Student: The target is a DNA-binding response regulator from Paraburkholderia, with this sequence: MKIKVVLADQHPVVIVGLSYFLSNINTIDVIGEAGSPDEIPRLVSGGGCDVLVTGLLSSGGIKGGGLRLIEDIRRQFPDLKIVVFTMIRNHAITKQLLKLGVRSVINKSDQIDHLIIAIHTVYAGAVYFPAAGDAMSNAAGRISVAGSKSQELSQREMEVIRLIASGMSITEIAEYKHRAVQTVSAQKIKAMKKLGVSSEAELYQYAFESGMLHPTISEM

The starting design is a 68-residue minibinder: MSLAEELEGMTFREKLEALVERIRRHRGARSAARAAFSVGEMIEKGEISEEEALDKLRRLAERLDAAD

A model of the two together, with the target as the first chain:
């Protein structure tokens, strides 16, 4: 079964680029394209769309139509998974998108493979943020899951959790990151405490459910 | 037949699709997407128009055709 995706961007060249890239991915089916905000509800209604990949359309700012668009879509289609694909590298905007329930923000200048990972991860019900953002660390640490008390993970703690979730041992992580084994172990323990998990099995389950890694793509 | 002649009579969207596909055939989908996103960024910054972006993609495709 393919993930059904709608693409939205105000620039036709971006839509064409996305469509050509994604149409070669066997697990993704691009079922619609929108050049303007008013086209989106029609394309995502009826339960046929799993993931919306969208720019912030026409206004592109915190107080522009882009954030309002996301808010309206979230209100109208609360089960729709949203990935924002944007040129904006603004922490305040990213933080607002996360508060609105966006599960991933991918920068257009990043490796395009992050978009594939994002689509699969948010389809699975989790969040995905490339490793290079303070906003991603804050979001992961501040999102509460049904009765869970998630605390803010540091960037280094998040890094360790991702590597553990991808199947690396503490020793392998220590070698890979050029850190002492004791340091990596302490970071793991601290992260587990902040996440409210008490075993590695719970950690793997949390990472999978939260979308920190998708096993098929994490080895890129 | 030249690339310009192949595009004659196409809509703007059809020209974009043809050019992105031509770049894809030379360098793969990642490179084609990157080229599209690069000119899209230039449009958003106000550095070029949409027609100038089309021309940049066409010149790239022509260079790739010539190199093969």
């Amino acid at each position: 079964m393919k993930i059904k995706v709608v693409l939205a961007d105000q620039h036709p060249v971006v839509i064409v680029g996305l469509s050509y890239f994604l149409s070669n991915i066997n697990t993704i089916d691009v079922i619609g394209e929108a050049g303007s905000p008013d086209e989106i509800p029609r394309l995502v209604s009826g339960g046929g769309c799993d993931v919306l990949v969208t720019g912030l359309l026409s206004s592109g700012g915190i107080k522009g139509g882009g954030l309002r668009l996301i808010e309206d879509i979230r209100r109208q289609f609360p089960d729709l998974k949203i990935v924002v694909f944007t040129m904006i590298r603004n922490h305040a905007i990213t933080k607002q998108l996360l508060k609105l329930g966006v599960r991933s923000v991918i920068n257009k200048s990043d490796q395009i493979d992050h978009l594939i990972i994002a689509i699969h991860t948010v389809y699975a019900g989790a969040v995905y943020f490339p490793a290079a953002g303070d906003a991603m660390s804050n979001a992961a640490g501040r999102i509460s899951v049904a009765g869970s008390k998630s605390q803010e993970l540091s960037q280094r703690e998040m890094e360790v959790i991702r590597l553990i979730a991808s199947g690396m041992s503490i020793t392998e992580i220590a070698e890979y990151k050029h850190r002492a084994v004791q340091t990596v172990s302490a970071q793991k323990i601290k992260a587990m405490k902040k996440l409210g998990v008490s075993s590695e099995a719970e950690l793997y389950q949390y990472a999978f459910e939260s979308g920190m890694l998708h096993p098929t793509i994490s080895e890129m | 037949m030249s690339l310009a002649e192949e595009l004659e009579g196409m809509t703007f969207r059809e020209k974009l699709e043809a050019l992105v596909e031509r770049i894809r055939r030379h360098r793969g989908a990642r490179s084609a997407a990157r080229a599209a996103f690069s000119v899209g960024e230039m449009i958003e910054k106000g550095e070029i128009s949409e027609e100038e972006a089309l021309d940049k993609l066409r010149r790239l495709a022509e260079r790739l055709d010539a190199a093969d």

Where do they meet?

Tutor: Binder helices 2 and 3 lie against a largely nonpolar target helix running from P12 to N24, with the target's F85, M87 and the stretch from K108 to D113 alongside. Every structure here, and every verdict on binding, is computed rather than measured.

Student: Which direction does binding move with R13N?

Tutor: Downward, in the prediction. Binder R13, in helix 2, rests against target V16 and forms a salt bridge with target E33. The shorter, neutral asparagine loses both and only grazes target P12, which probably outweighs a new contact between binder K45 and target M87.

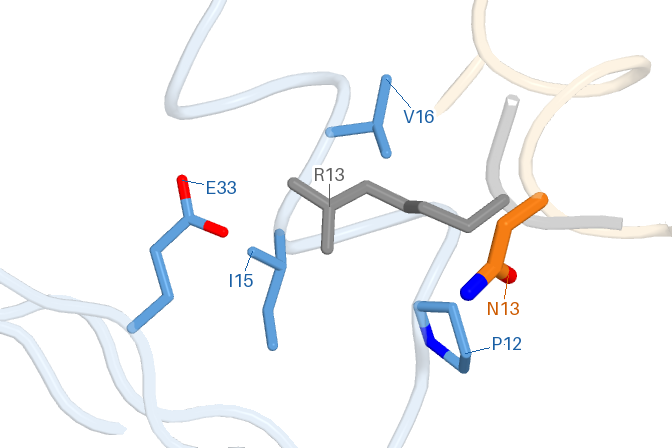
R13N near target P12, V16 and E33, with the old side chain gray, the new one orange and target residues blue. Each close-up shows one of several predicted models, with close polar atoms joined by dashes; a bond that most other predictions lack is treated as absent in the text.

Student: Would E44Y hurt the binder's grip?

Tutor: Yes, the predicted grip weakens greatly. Binder E44, in helix 3, leans on target M87. With tyrosine, the binder cannot be placed reliably, so a poor fit for the bulky, uncharged ring is only a guess.

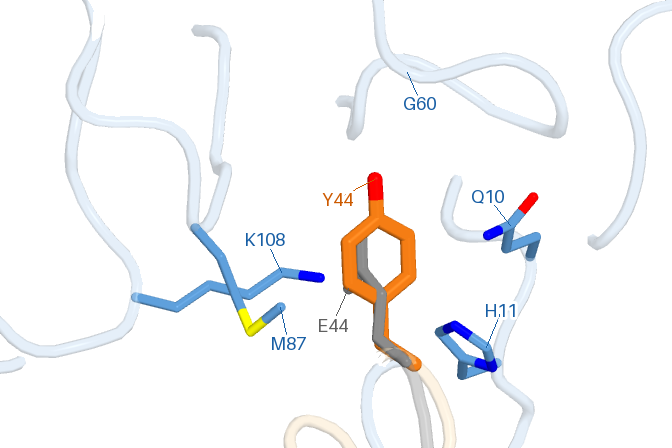
E44Y laid onto the earlier pose, near target H11, M87 and K108.

Student: Tell me whether L16H gains or loses affinity.

Tutor: It loses a great deal of predicted affinity. Binder L16, in helix 2, covers target P12 and V13, and the variant finds no convincing position. A polar ring presumably suits that greasy patch poorly.

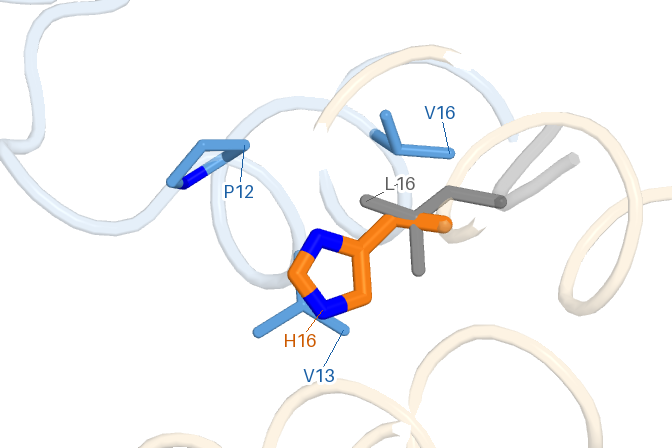
L16H beside target P12, V13 and V16.

Student: Is binding enhanced by R34F with E44R?

Tutor: No, it is computed to be sharply diminished. Binder R34 hydrogen-bonds to the backbone of target D110, which a phenylalanine side chain cannot do, and E44R reverses a charge beside target M87. The new arrangement is uncertain, and either substitution could be responsible.

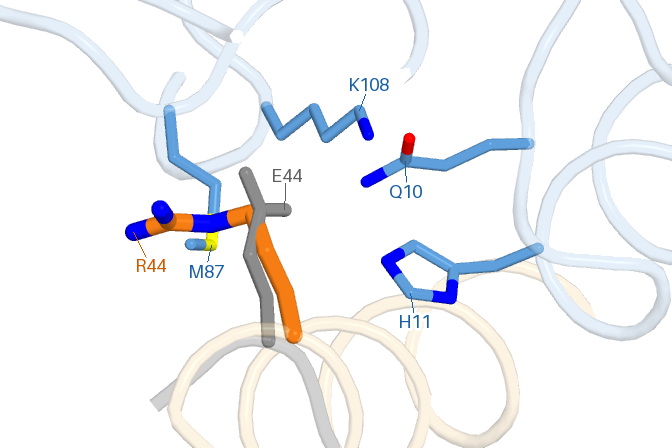
E44R laid onto the earlier pose, near target H11, M87 and K108.

Student: Is A33T an upgrade over the running best?

Tutor: No, it's a predicted downgrade. Binder A33, in helix 3, sits against target F21. Threonine also reaches target G17 and I112, but the binder shifts. Added contacts need not help: the larger side chain may be nudging the helix out of place.

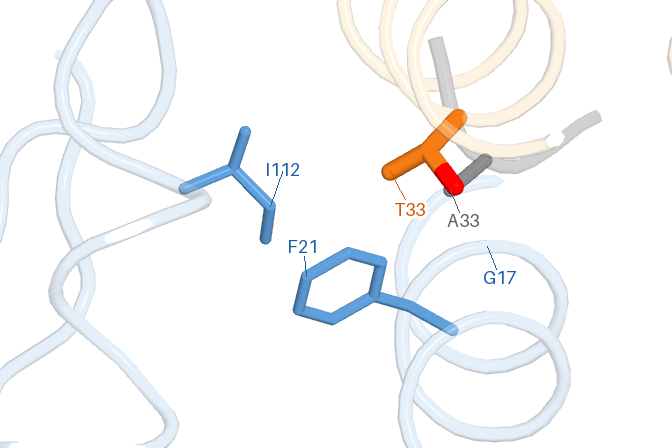
A33T among target G17, F21 and I112.

Student: Should A33R with F37M be considered a gain-of-binding variant?

Tutor: No, modelled binding falls steeply, and no dependable complex emerges. The pair puts a long, charged side chain by target F21 and removes the binder ring that touches target V14, G17, L18, F85 and I112. Their effects cannot be separated.

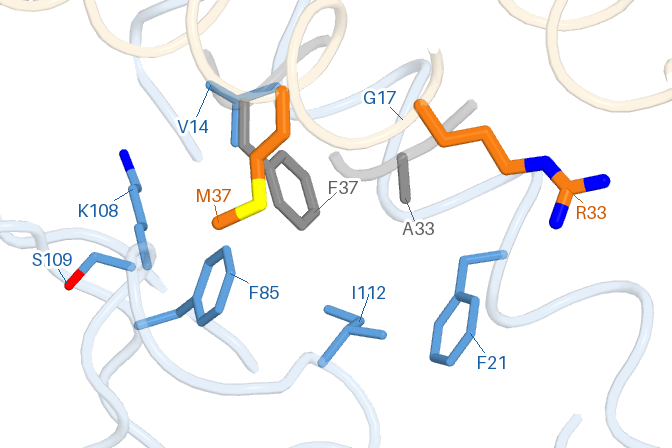
F37M and A33R laid onto the earlier pose, near target V14, G17, F21, F85 and I112.

Student: Which way does binding move with R30L and F37Y?

Tutor: Far downward, by prediction. At binder position 30, leucine keeps arginine's contact with target F21 but loses I112 and the salt bridge to D113. Binder Y37 keeps phenylalanine's neighbors, bringing a hydroxyl into nonpolar surroundings. Either could be costly, and the binder shifts, gaining a hydrogen bond from its E41 to target S109 that does not rescue it.

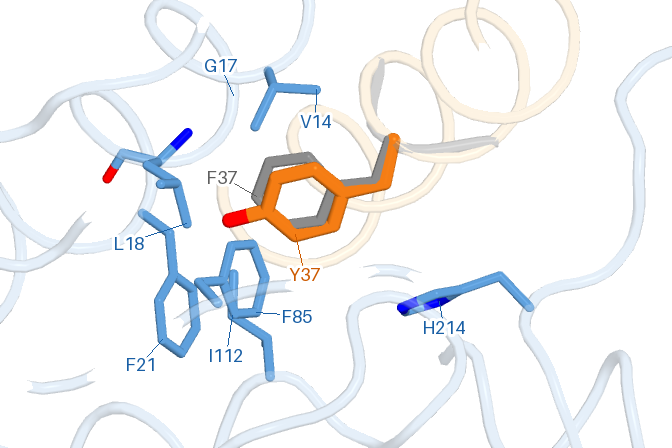
F37Y near target V14, L18, F85 and I112, with the old binder laid onto the new pose.

Student: Would L16M with A36V hurt the grip?

Tutor: Yes, the expected grip is much weaker, with no trustworthy placement. Binder L16 and A36 both meet target V13. The replacements are still nonpolar, so shape may be the trouble, though neither is tested alone.

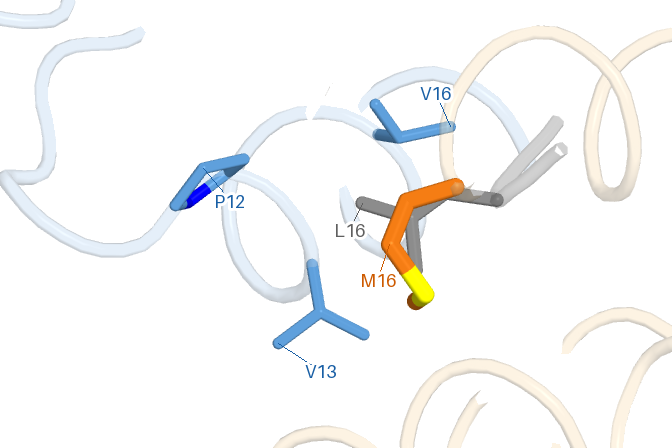
L16M beside target P12, V13 and V16.

Student: Does F37Y with E44Y gain or lose affinity?

Tutor: It loses heavily in the prediction, and its position is unresolved. Binder position 37 again gains a hydroxyl at the target's nonpolar patch, but E44Y, beside target M87, is very damaging alone, so this says little about F37Y.

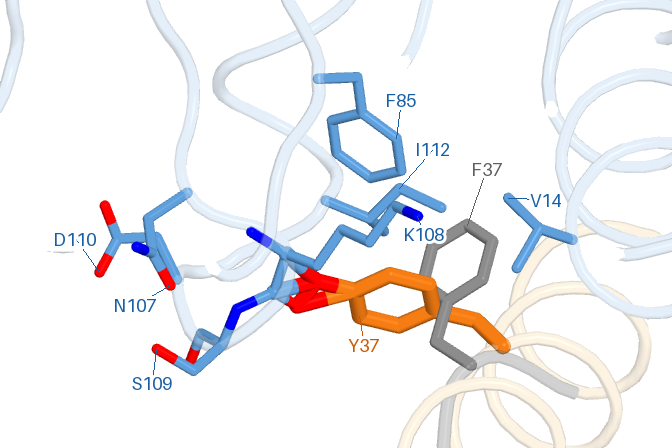
F37Y near target V14, F85, K108 and I112.

Student: Is binding enhanced by S31A?

Tutor: Yes, predicted binding is greatly enhanced, and this candidate becomes the running best. Neither serine nor alanine at this binder position touches the target steadily, so contacts don't explain it. Alanine favors helices and may steady helix 3.

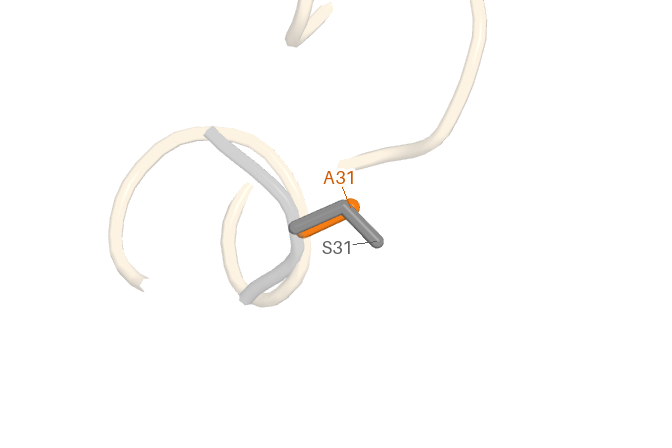
S31A, with no target residue close enough to be drawn.

Student: Is A33H an upgrade over that new running best?

Tutor: No, it's a large computed downgrade. Histidine replaces the binder's small methyl group against target F21, and the complex becomes uncertain. As with threonine, crowding is a plausible cause.

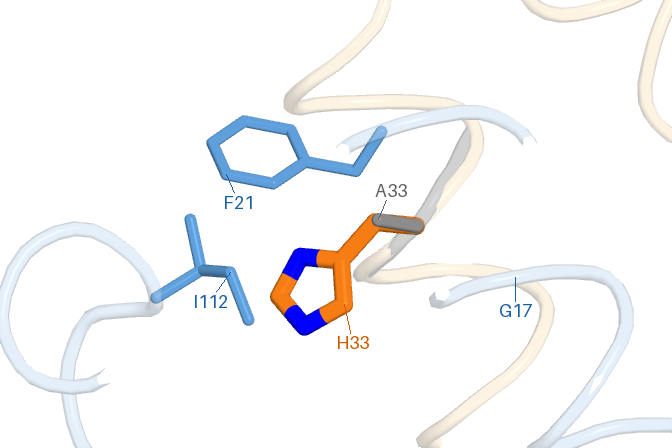
A33H among target G17, F21 and I112.

Student: Does A33D with K45R count as a gain-of-binding variant?

Tutor: No, it is predicted to lose much binding and has no settled position. Aspartate brings a charge to target F21, while arginine replaces a binder lysine lying against target M87. Earlier results make me suspect A33D, but it isn't isolated.

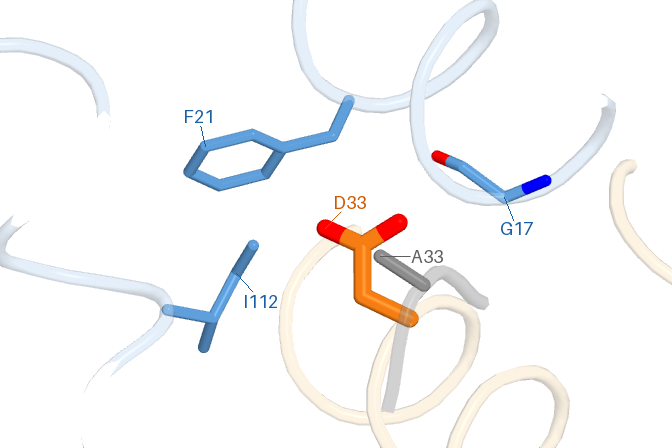
A33D among target G17, F21 and I112.

Student: Where does binding go with A33I and E41Q?

Tutor: Steeply downward, as modelled. Binder I33 still touches target F21. Binder Q41 stays against target M87 and S109, but loses the hydrogen bond that E41 makes to S109 in the running best. That loss, isoleucine's bulk, or both could be responsible.

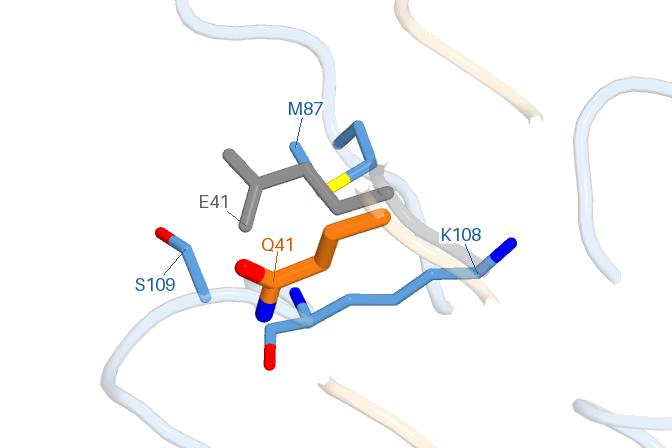
E41Q beside target M87, K108 and S109.

Student: Would E21Y with R24F hurt the grip?

Tutor: No, predicted binding holds about steady, and the running best stays. In binder helix 2, Y21 lies against target Y20 just as glutamate does, while F24 brushes target N24 instead of Y20. The rings seem to add little at this edge.

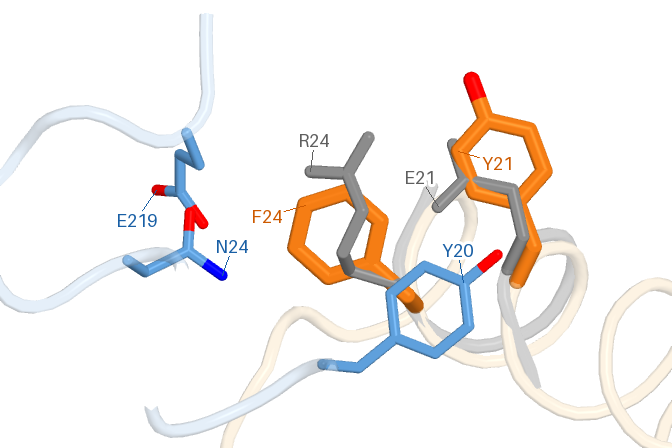
E21Y and R24F near target Y20 and N24.

Student: Tell me whether A29I gains or loses affinity.

Tutor: It gains predicted affinity and becomes the running best. Binder A29, in helix 3, hardly reaches target Y20 and F21, whereas isoleucine nestles against both. It probably fills spare room and covers more aromatic surface.

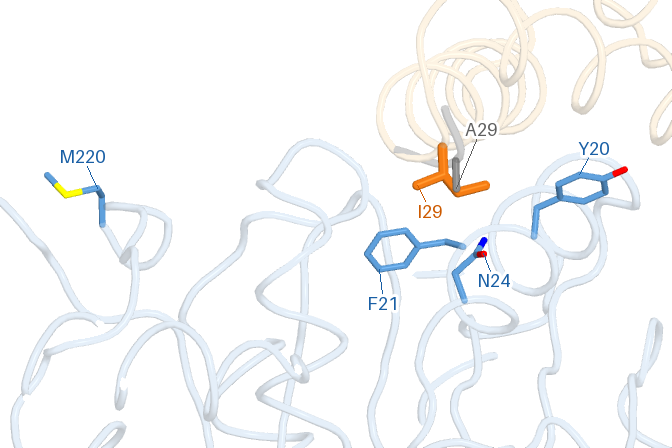
A29I beside target Y20, F21 and N24.

Student: Is binding enhanced by F37A with E50Q?

Tutor: No, it is greatly diminished in the prediction, with no reliable complex. Alanine is too short to fill binder F37's place among target V14, L18 and F85. Binder E50, in helix 4, hydrogen-bonds to target H11, which glutamine might do less well. I suspect the cavity, though either could matter.

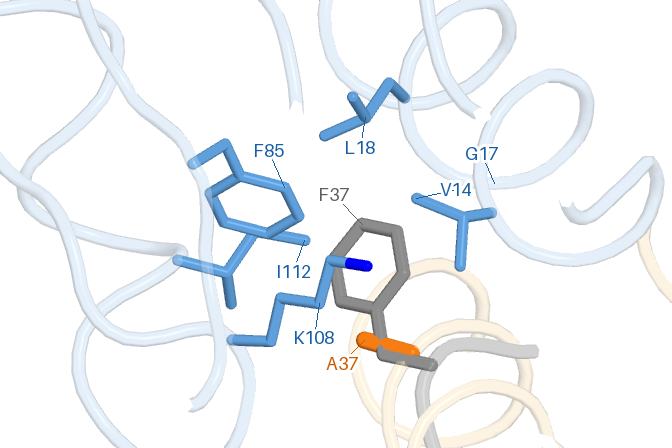
F37A among target V14, L18, F85 and I112.

Student: Is F37L with L54P an upgrade over the running best?

Tutor: Yes, it's a predicted upgrade, and both substitutions carry forward. Binder L37 keeps target V14, L18 and F85 but gives up G17 and I112. Position 54, in helix 4, has no steady target contact before or after. Elsewhere, binder F12 meets target P12, binder R34 hydrogen-bonds to target K108's backbone, and binder E21 takes over from E17 in hydrogen-bonding to target Y20. The binder may be settling more comfortably, but neither substitution can take the credit, and proline usually disrupts helices.

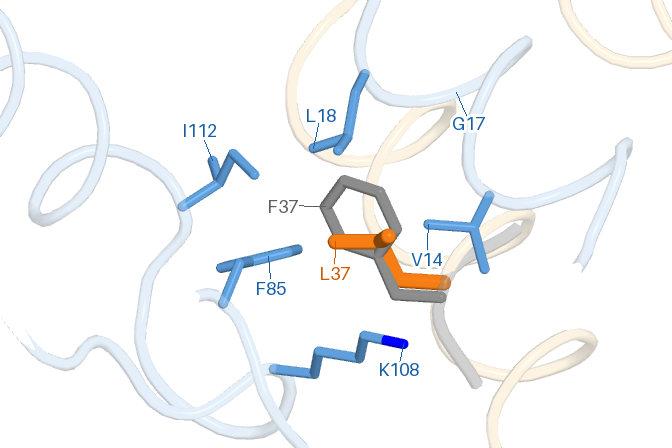
F37L among target V14, G17, L18, F85 and I112.

Student: Should V20A with E44R be considered a gain-of-binding variant?

Tutor: No, it loses modelled binding. Shrinking binder V20 keeps target Y20 but drops V16. In the running best, binder E44 touches target H11 and M87 and forms a salt bridge with K108, despite the like charge of target D9 nearby. Arginine keeps only M87. The binder shifts and its R34 loses its hydrogen bonds to the target backbone, so several losses may contribute.

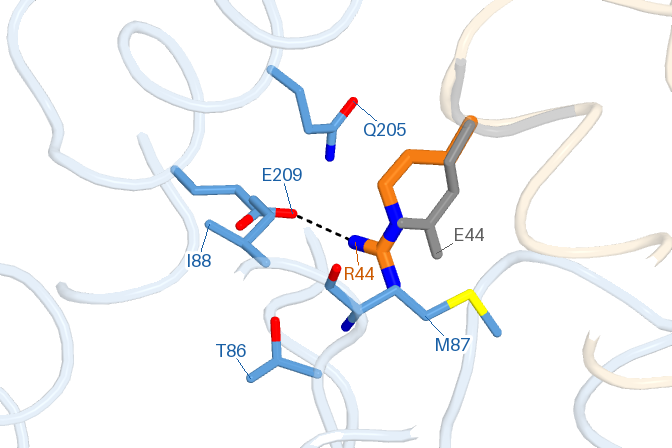
E44R near target T86, M87 and I88, with the old binder laid onto the new pose.

Student: Which design is best overall?

Tutor: The one carrying A29I, S31A, F37L and L54P, which has a confidently modelled interface and is predicted to bind far better than the start: MSLAEELEGMTFREKLEALVERIRRHRGIRAAARAALSVGEMIEKGEISEEEAPDKLRRLAERLDAAD

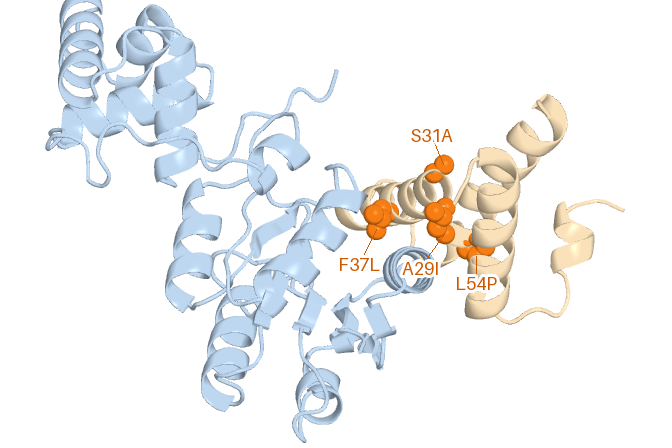
The final complex, with the target pale blue, the binder pale orange and side chains that differ from the start as orange spheres.

Student: So what does this target want from a binder?

Tutor: The predictions favor a nonpolar center with carefully matched sizes. On the binder, that means leucine at 16 over target P12 and V13, isoleucine at 29 against target Y20 and F21, and a small alanine at 33. Position 37 seems to need a substantial nonpolar side chain for target V14, L18 and F85, with leucine doing well alongside L54P. Alanine is favored at 31, away from the target.

Around that center, they favor binder R13 paired with target E33, and binder E44 by target M87 and K108. Binder V20, R30, R34, E41 and E50 also look worth keeping, though each changes only in a paired substitution.

They argue against enlarging binder position 33, putting histidine at 16, or giving up the charges at 13 and 44. Tyrosine, methionine and alanine at 37 appear only in losing pairs, so treat them with caution.